Nanobody substitutions against a Flammeovirga DUF4286 protein

The starting design is a 118-residue nanobody that sits across a helix and a neighbouring strand of its target, a DUF4286 domain-containing protein from Flammeovirga. The target sequence may represent a single domain of that protein.

Target: MIIYNISFHVDDEVLSTWKEWMKTYFIPEVTNTKCFKSHKLMKLLSEKAEATGSNFALMLDVESLSNADRFMRQHEQSLHIQLKQKFGEKVSQFRSVLREETI

Starting nanobody: QVQLQESGGGLVQAGGSLRLSCAASGYTFSIDVTGWYRQAPGKEREFVAAIGSDGITYYADSVKGRFTISRDNAKNTVYLQMNSLKPEDTAVYYCAAESLSRPYTKYWGQGTQVTVSS

Predicted complex (target, then binder):
């Protein structure tokens, strides 16, 4: 199993707007790429209040590394720049590509 | 340590042109997006243009058709060609480089002043 994870940090002042944008634009655009089988948006539960804002993971189930690479090469940078156009530095993101380890 | 150095700013008359350069050095990991941002007095920093490692370019609506972003990989330099300049383009222009494969990794230059007189 391969997971394409997109991590977000979202400032409090844009949180409600970002959630709506994720629901109505970003996640639909990601699923319309047909690179992924399913998605799940997860909130990071923090034990400390040292950081401002909220952290989320959009976990995308991908069938193959080829589909992950296609998304990374053809779609990720465009979606990232659109996020910057809308939210500036109030929302940050990065990705991790993970393979299930059998132990 | 990544360092970004902007150059090419200055004073220009409306309708004129400038070319900004952003030279990068000191990185040990891939950069996914390099872009230009600007900040006018009393305003928030705003997106101007970006170029991805894939070579695809993006522009704010306010500069589309007038500004062109490009990259010279041999010199590790990104350029912003600014044509048909207007007084509202007056700002400090910042280069930014970002890696999307590392936790929240973004680097900024010190900025270069662009002043467009009427």
């Amino acid at each position: 199993m391969i997971i394409y994870n997109i991590s977000f940090h979202v400032d409090d002042e844009v949180l409600s707007t970002w959630k709506e944008w994720m629901k109505t634009y970003f996640i639909p655009e990601v699923t319309n790429t047909k690179c992924f089988k399913s998605h799940k948006l997860m909130k990071l539960l923090s034990e400390k209040a040292e950081a401002t804002g909220s952290n989320f993971a959009l976990m995308l189930d991908v069938e193959s590394l080829s589909n992950a690479d296609r998304f990374m090469r053809q779609h990720e940078q465009s979606l990232h720049i659109q996020l910057k156009q809308k939210f500036g530095e109030k929302v940050s993101q990065f990705r991790s590509v993970l393979r299930e380890e059998t132990i | 340590q990544v360092q970004l150095q902007e150059s090419g700013g200055g004073l220009v008359q409306a309708g004129g042109s400038l070319r900004l350069s952003c030279a990068a050095s000191g990185y040990t990991f891939s950069i996914d997006v390099t872009g230009w941002y600007r900040q006018a007095p009393g305003k928030e920093r705003e997106f101007v243009a970006a170029i991805g490692s894939d070579g695809i370019t993006y522009y704010a609506d306010s500069v589309k058709g007038r500004f062109t972003i490009s990259r010279d990989n041999a010199k590790n330099t990104v350029y912003l060609q600014m044509n048909s300049l207007k007084p509202e383009d007056t700002a400090v222009y910042y280069c930014a480089a970002e890696s999307l494969s590392r936790p929240y990794t973004k680097y900024w230059g010190q900025g270069t002043q662009v002043t467009v007189s009427s």

All structures here are computed, and every effect on binding is a judgement from the modelled interface, with nothing measured. Residues are numbered sequentially along each chain, without an antibody numbering scheme.

On the helix side, the nanobody's CDR1 residue V33 rests against target Q77 and I81, while its D32 forms a salt bridge with target R95 and lies near the like charge of target E76. From CDR2, S53 hydrogen bonds to target Q77, A50 touches target I81, and Y58 covers target S78 and I81. Framework F47 meets target I81 and Q85.

CDR3 spans helix and strand. Its E98 hydrogen bonds to target H80, its L100 pairs backbone to backbone with target R95, and its P103 and Y104 lie against target F94. Nanobody K106 and W108 both reach target E89, with the lysine forming a salt bridge but also sitting near target K84.

Each mutant is built on and compared with the template, meaning the best design so far. The first template is the starting design.

1. The D32H/G52F mutant shows much poorer predicted binding. In the template, CDR1 D32 bridges to target R95, and CDR2 G52 only grazes target Q77. The mutant cannot be placed reliably on the target, so its contacts are unknown. Histidine gives up the negative charge, and phenylalanine may crowd the helix, but the two effects cannot be separated. The template stays.

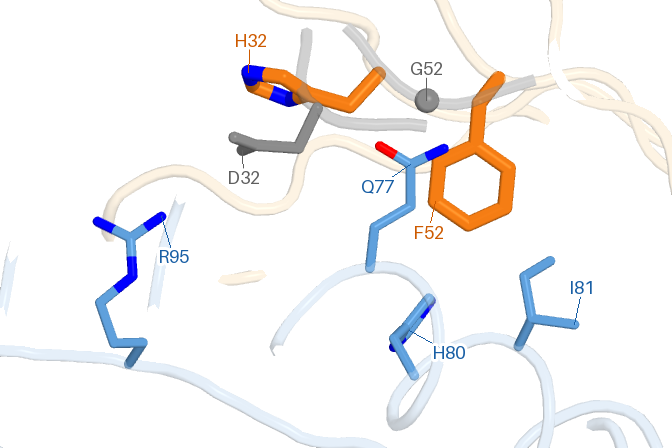
D32H/G52F near target Q77, H80, I81 and R95, with old side chains in gray, new ones in orange and target residues in blue. Throughout, dashed lines are the polar contacts of just the one model drawn; the text goes by what most predictions agree on, which may be fewer bonds.

2. The A50P/G52L pair is predicted to compromise affinity for the target. Both positions are small CDR2 residues facing the helix, with A50 against target I81. Again the model finds no dependable binding arrangement. Proline removes a backbone NH and could distort the start of CDR2, while leucine adds bulk where there was no side chain. Either could be responsible, and neither is kept.

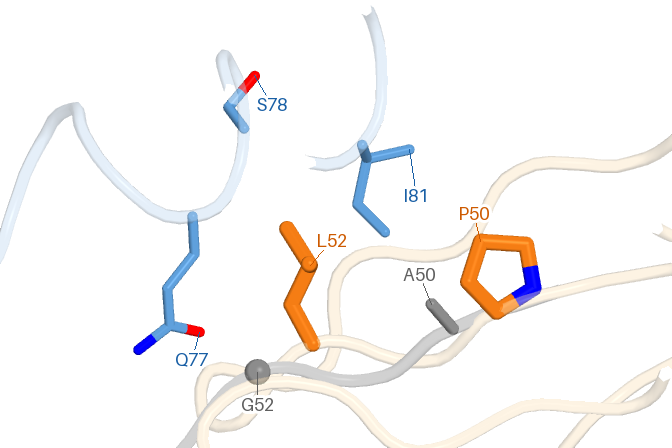
A50P/G52L beside target Q77, S78 and I81.

3. For binding to the target, P103S is computed to be detrimental. The CDR3 proline lies against the aromatic ring of target F94, and with serine the placement of the nanobody becomes uncertain. A small polar side chain is plausibly a poorer neighbour for that ring, and it may also leave the loop less well shaped. P103 stays.

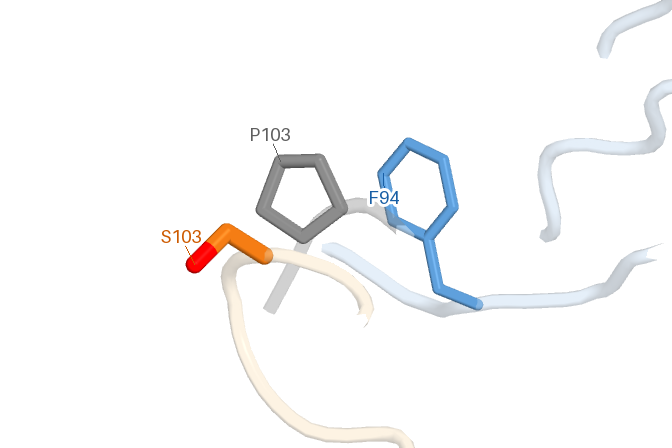
P103S next to target F94.

4. The L100K/R102F mutant is a drop, predicted to bind far worse. In CDR3, L100 nestles against target E76 and H80 while its backbone bonds to target R95, and R102 just brushes target F94. No trustworthy complex emerges for the mutant. A lysine at 100 might suit target E76, but it also brings positive charge toward target R95 and replaces a compact nonpolar group. The share due to R102F is unknown.

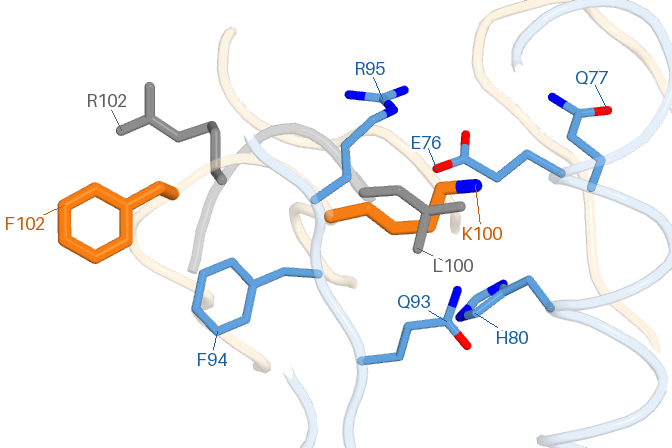
L100K/R102F among target E76, H80, F94 and R95.

5. The D32Y/G52H mutant shows a large fall in predicted binding. As in mutant 1, the acid that pairs with target R95 is removed, a ring replaces the glycine beside target Q77, and the binding mode is left unresolved. All three mutants that enlarge position 52 fare worse, which suggests little room there, although each carries a second substitution. The template is unchanged.

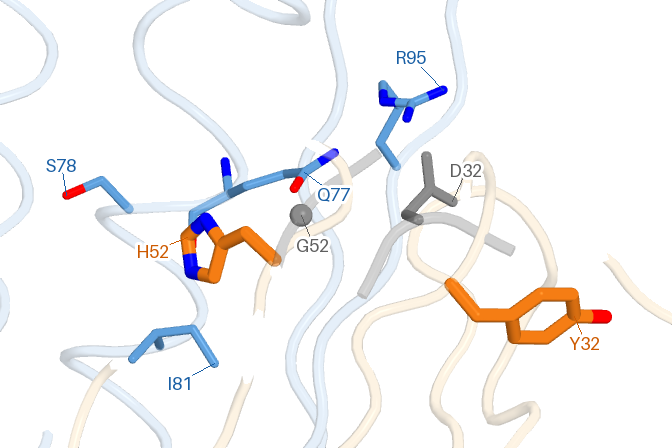
D32Y/G52H near target Q77, S78, I81 and R95.

6. The L100Y substitution severely compromises modelled affinity. On its own, this change in CDR3 is enough to leave the nanobody without a well-defined position on the target. Taken with mutant 4, it suggests that the space by target E76 and H80 fits leucine better than a longer or bulkier side chain. A poor fit could also disturb the backbone pairing with target R95. L100 stays.

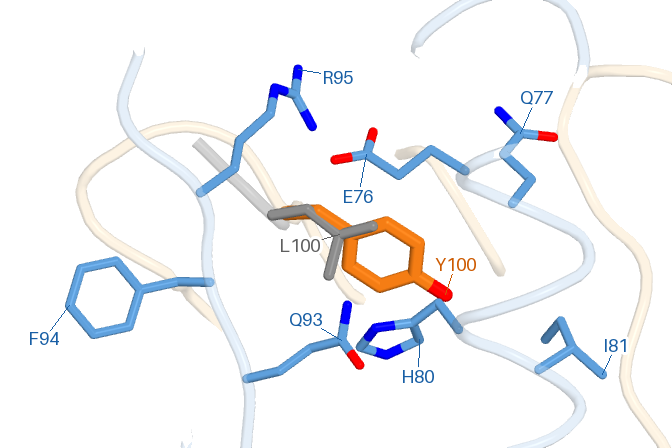
L100Y among target E76, H80, F94 and R95.

7. For predicted binding, D54G is beneficial. The CDR2 aspartate makes only glancing contact with target R73 and Q77, whereas the glycine backbone hydrogen bonds to target Q77. Nearby, nanobody V33 gains contact with target H80, and nanobody I56 and Y58 both form new contacts with target S78, a hydrogen bond in the case of Y58. Removing a charged group with no firm partner seems to let CDR2 settle against the helix. This mutant becomes the template.

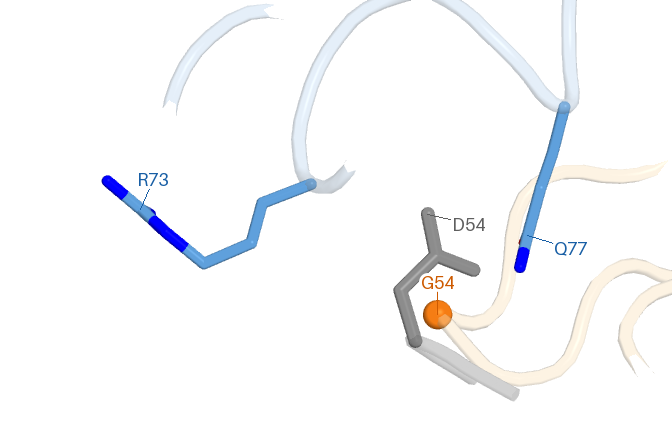
D54G beside target R73 and Q77.

8. The G54N/I56V mutant is a keeper, expected to bind the target better. In CDR2, N54 retains the backbone hydrogen bond to target Q77, leans against that residue, and adds a hydrogen bond to the backbone of target R73. Unlike the original aspartate, the neutral amide can donate such a bond. V56 touches target Q77 and S78 as isoleucine did, while nanobody D32 loses its backbone bond to target Q77. The new contacts point to N54, but the gain belongs to the pair, and both enter the template.

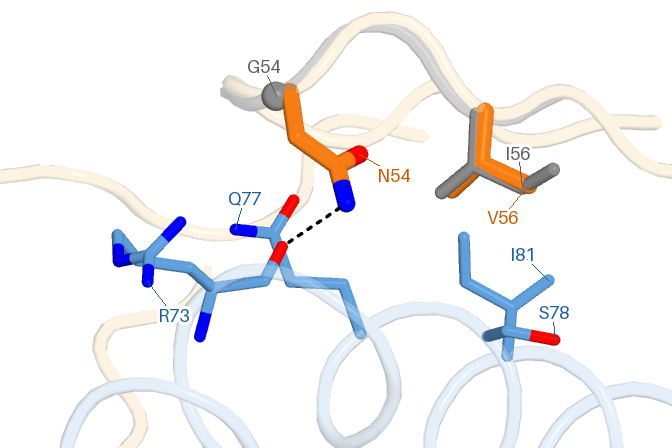
G54N/I56V along target R73, Q77, S78 and I81.

9. The D32E/Y58N mutant shows better predicted binding. In this template, CDR1 D32 hardly reaches target Q77 and R95. The longer glutamate lies against the first and makes a salt bridge with the second. In CDR2, Y58 gives up hydrogen bonds to target S78 and Q82, and the smaller asparagine contacts target I81 and Q85 instead. Target E89 switches salt bridge partners from nanobody K106 to framework R45, and nanobody F47 leaves target I81, suggesting a small shift in seating. Both substitutions are carried forward, with their separate contributions unknown.

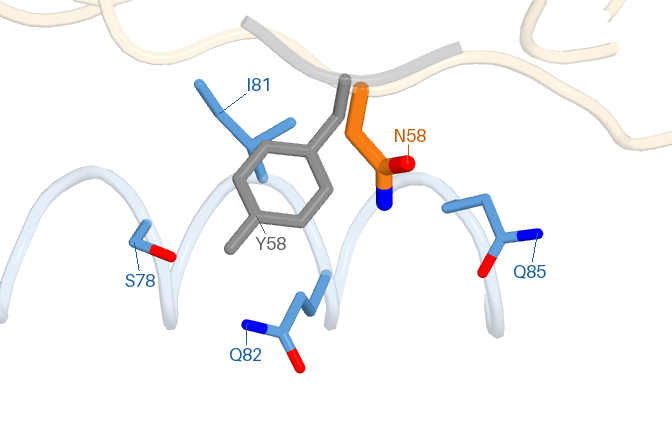
Y58N beside target S78, I81, Q82 and Q85.

10. The V56I/N58Y pair lowers computed affinity for the target. It restores two original CDR2 residues. Y58 recovers its hydrogen bonds to target S78 and Q82, but I56 only skims the helix where valine sat against target Q77 and S78. Target E89 returns from nanobody R45 to K106. The smaller pair may let the nanobody seat more closely, and the extra hydrogen bonds evidently do not compensate. V56 and N58 stay.

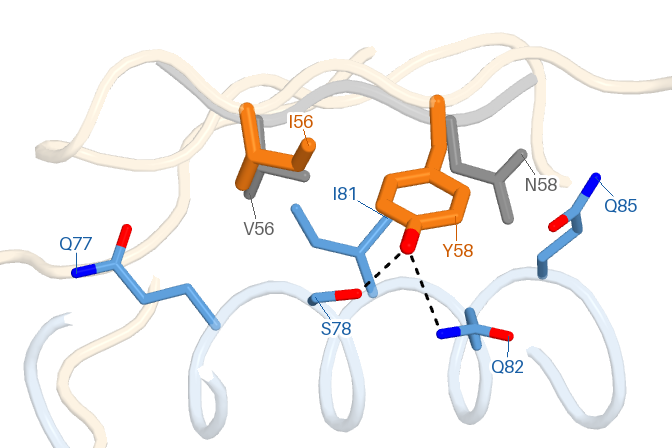
V56I/N58Y along target Q77, S78, I81, Q82 and Q85.

11. For binding to the target, V56F/Y59L is predicted to be detrimental. In CDR2, F56 keeps the contact with target S78 but loses target Q77. L59 makes a backbone hydrogen bond to target Q85, which tyrosine scarcely approached. Nanobody N58 loses target I81, and target E89 again trades nanobody R45 for K106. As in mutant 10, a larger residue at 56 accompanies a worse result, though neither mutant isolates it. The template stays.

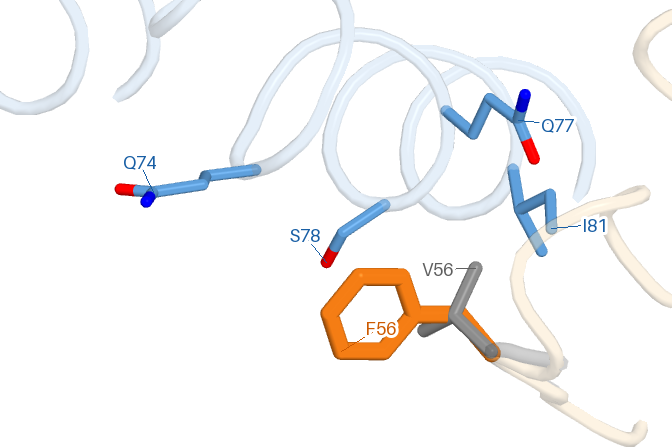
V56F beside target Q74, Q77, S78 and I81.

12. The P103H/K106S mutant gives no gain and no loss in predicted binding. In CDR3, histidine keeps the contact that proline made with target F94. Serine removes the positive charge near target K84 and finds no lasting partner. Meanwhile, nanobody Y104 loses its contacts with target S92, Q93 and F94. Relief of charge repulsion may be offset by a looser fit on the strand, or both changes may matter little. Neither is adopted.

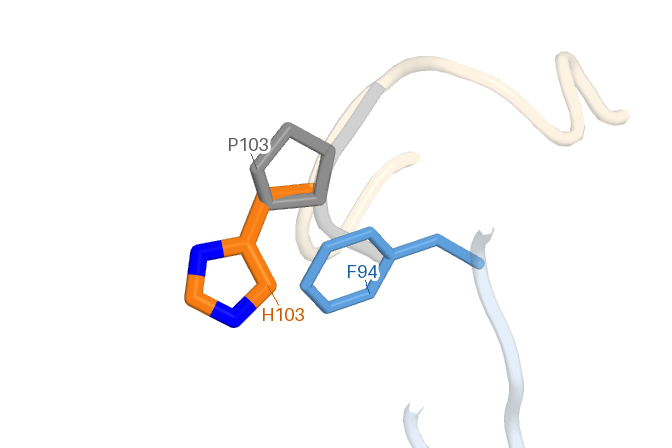
P103H next to target F94.

13. The S53G mutant shows poorer predicted binding. This CDR2 serine hydrogen bonds to target Q77 through both its backbone and its side chain, and glycine keeps only the backbone bond. With no other contact changing, the likely cost is the missing hydroxyl, perhaps together with a floppier loop. S53 stays.

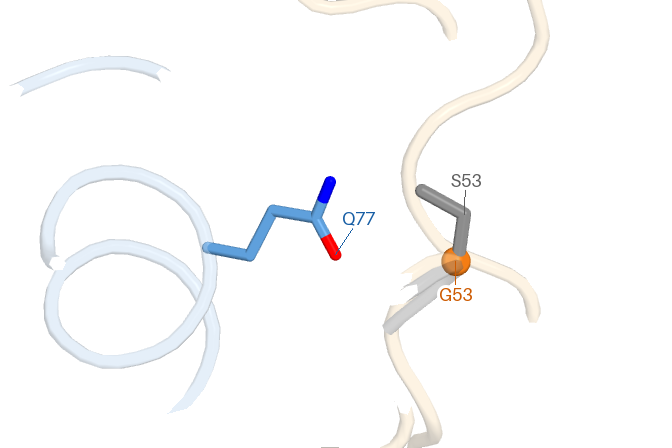
S53G beside target Q77.

14. The E32T substitution is expected to weaken affinity for the target. Threonine still touches target Q77 from CDR1, but it is short and uncharged, and the salt bridge to target R95 disappears. The bridge between nanobody R45 and target E89 is lost as well. This single change supports the inference that position 32 benefits from an acid able to reach target R95. E32 stays.

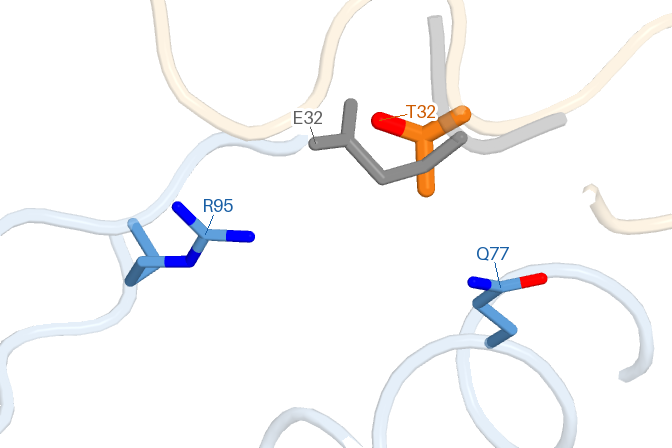
E32T near target Q77 and R95.

15. For modelled binding, S99T is neutral. Neither serine nor threonine at this CDR3 position makes a persistent target contact. Elsewhere, nanobody Y37 hydrogen bonds to target E89 as the R45 bridge goes, and V33 replaces E32 against target Q77. Nanobody E32 sits near target E76, and P103 loses target F94. These rearrangements have no clear net effect, so the R45 bridge alone does not seem to decide the outcome. S99 stays.

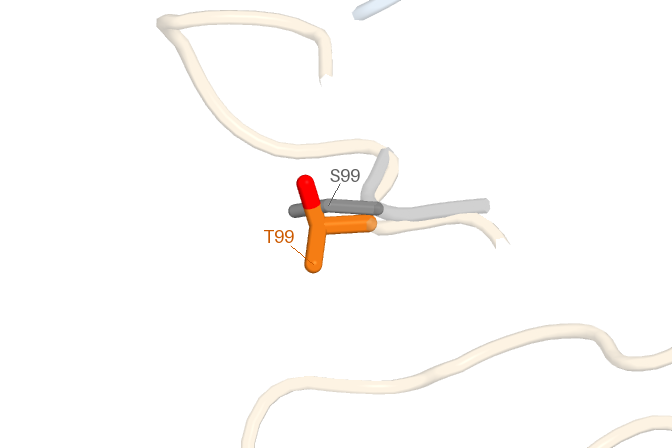
S99T, with no target residue close enough to be drawn.

16. The K106V mutant is a keeper, with stronger predicted binding. In the template, this CDR3 lysine no longer bridges to target E89 but still lies near target K84. Valine removes that like-charge pairing without making a stable contact itself. Nanobody R102 takes over from P103 against target F94, V33 replaces E32 against target Q77, E32 lies near target E76, and Y104 loses target H9. Reduced repulsion is a plausible cause, but serine also removed the charge in mutant 12 without a gain. Either P103H masked the benefit there, or valine adds something, such as its preference for an extended backbone. V106 joins the template.

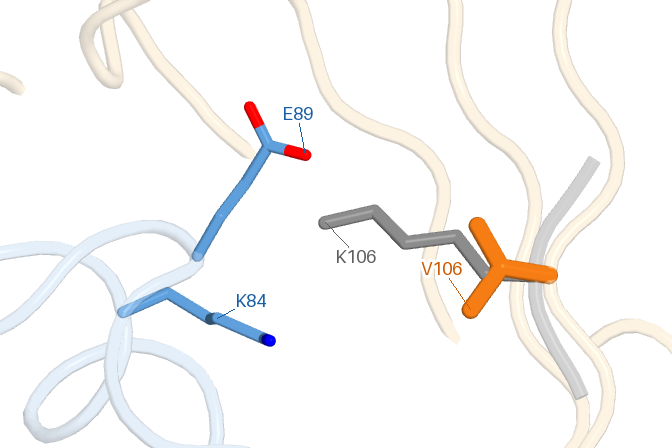
K106V near target K84 and E89.

17. The F29S mutant shows essentially unchanged predicted binding. Neither the phenylalanine nor the serine holds a contact with the target, so this CDR1 position appears to lie outside the interface. F29 is retained.

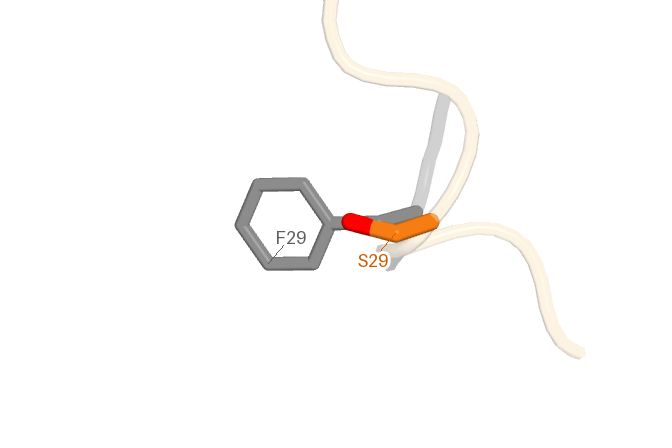
F29S, with no target residue near enough to be shown.

The best design overall is mutant 16, which differs from the start by D32E/D54N/I56V/Y58N/K106V. It is predicted to bind far better than the starting nanobody, and its interface is modelled with confidence.

Final nanobody: QVQLQESGGGLVQAGGSLRLSCAASGYTFSIEVTGWYRQAPGKEREFVAAIGSNGVTNYADSVKGRFTISRDNAKNTVYLQMNSLKPEDTAVYYCAAESLSRPYTVYWGQGTQVTVSS

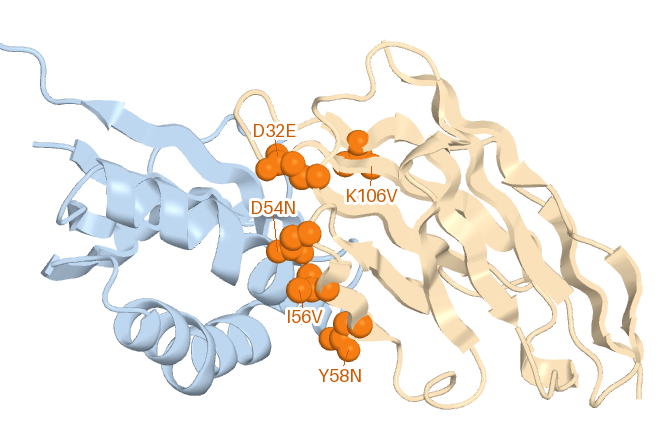
The final complex, with the target in pale blue, the nanobody in pale orange and the side chains that differ from the start as orange spheres.

The predictions favor a binder that follows the target helix from R73 to Q85 closely, using small and medium side chains. Target Q77 is the main polar anchor, met by a serine hydroxyl at nanobody 53 and by the backbone at 53 and 54. A neutral residue suits 54, where asparagine can also bond to the backbone of target R73. Nanobody V33, A50, V56 and N58 cover the helix around target Q77, S78 and I81, and E98 engages target H80 and K84.

On the strand, the models favor an acid at nanobody 32 to pair with target R95, and leucine at 100, tucked against target E76 and H80. The backbones of nanobody L100 and R102 bond to target R95, while R102 and Y104 cover target F94. An uncharged valine is preferred to lysine at nanobody 106, near target K84. At the edge, framework Y37, R45 and W108 surround target E89, and framework E44 and D61 meet target K90 and Q85 respectively, although none of these framework residues is tested by substitution.

The predictions argue against tyrosine at nanobody 100, serine at 103, and removing the hydroxyl at 53 or the acid at 32. With less certainty, since the evidence comes from paired substitutions, they also disfavor added bulk at 52 and 56, proline at 50, lysine at 100 and a return to tyrosine at 58.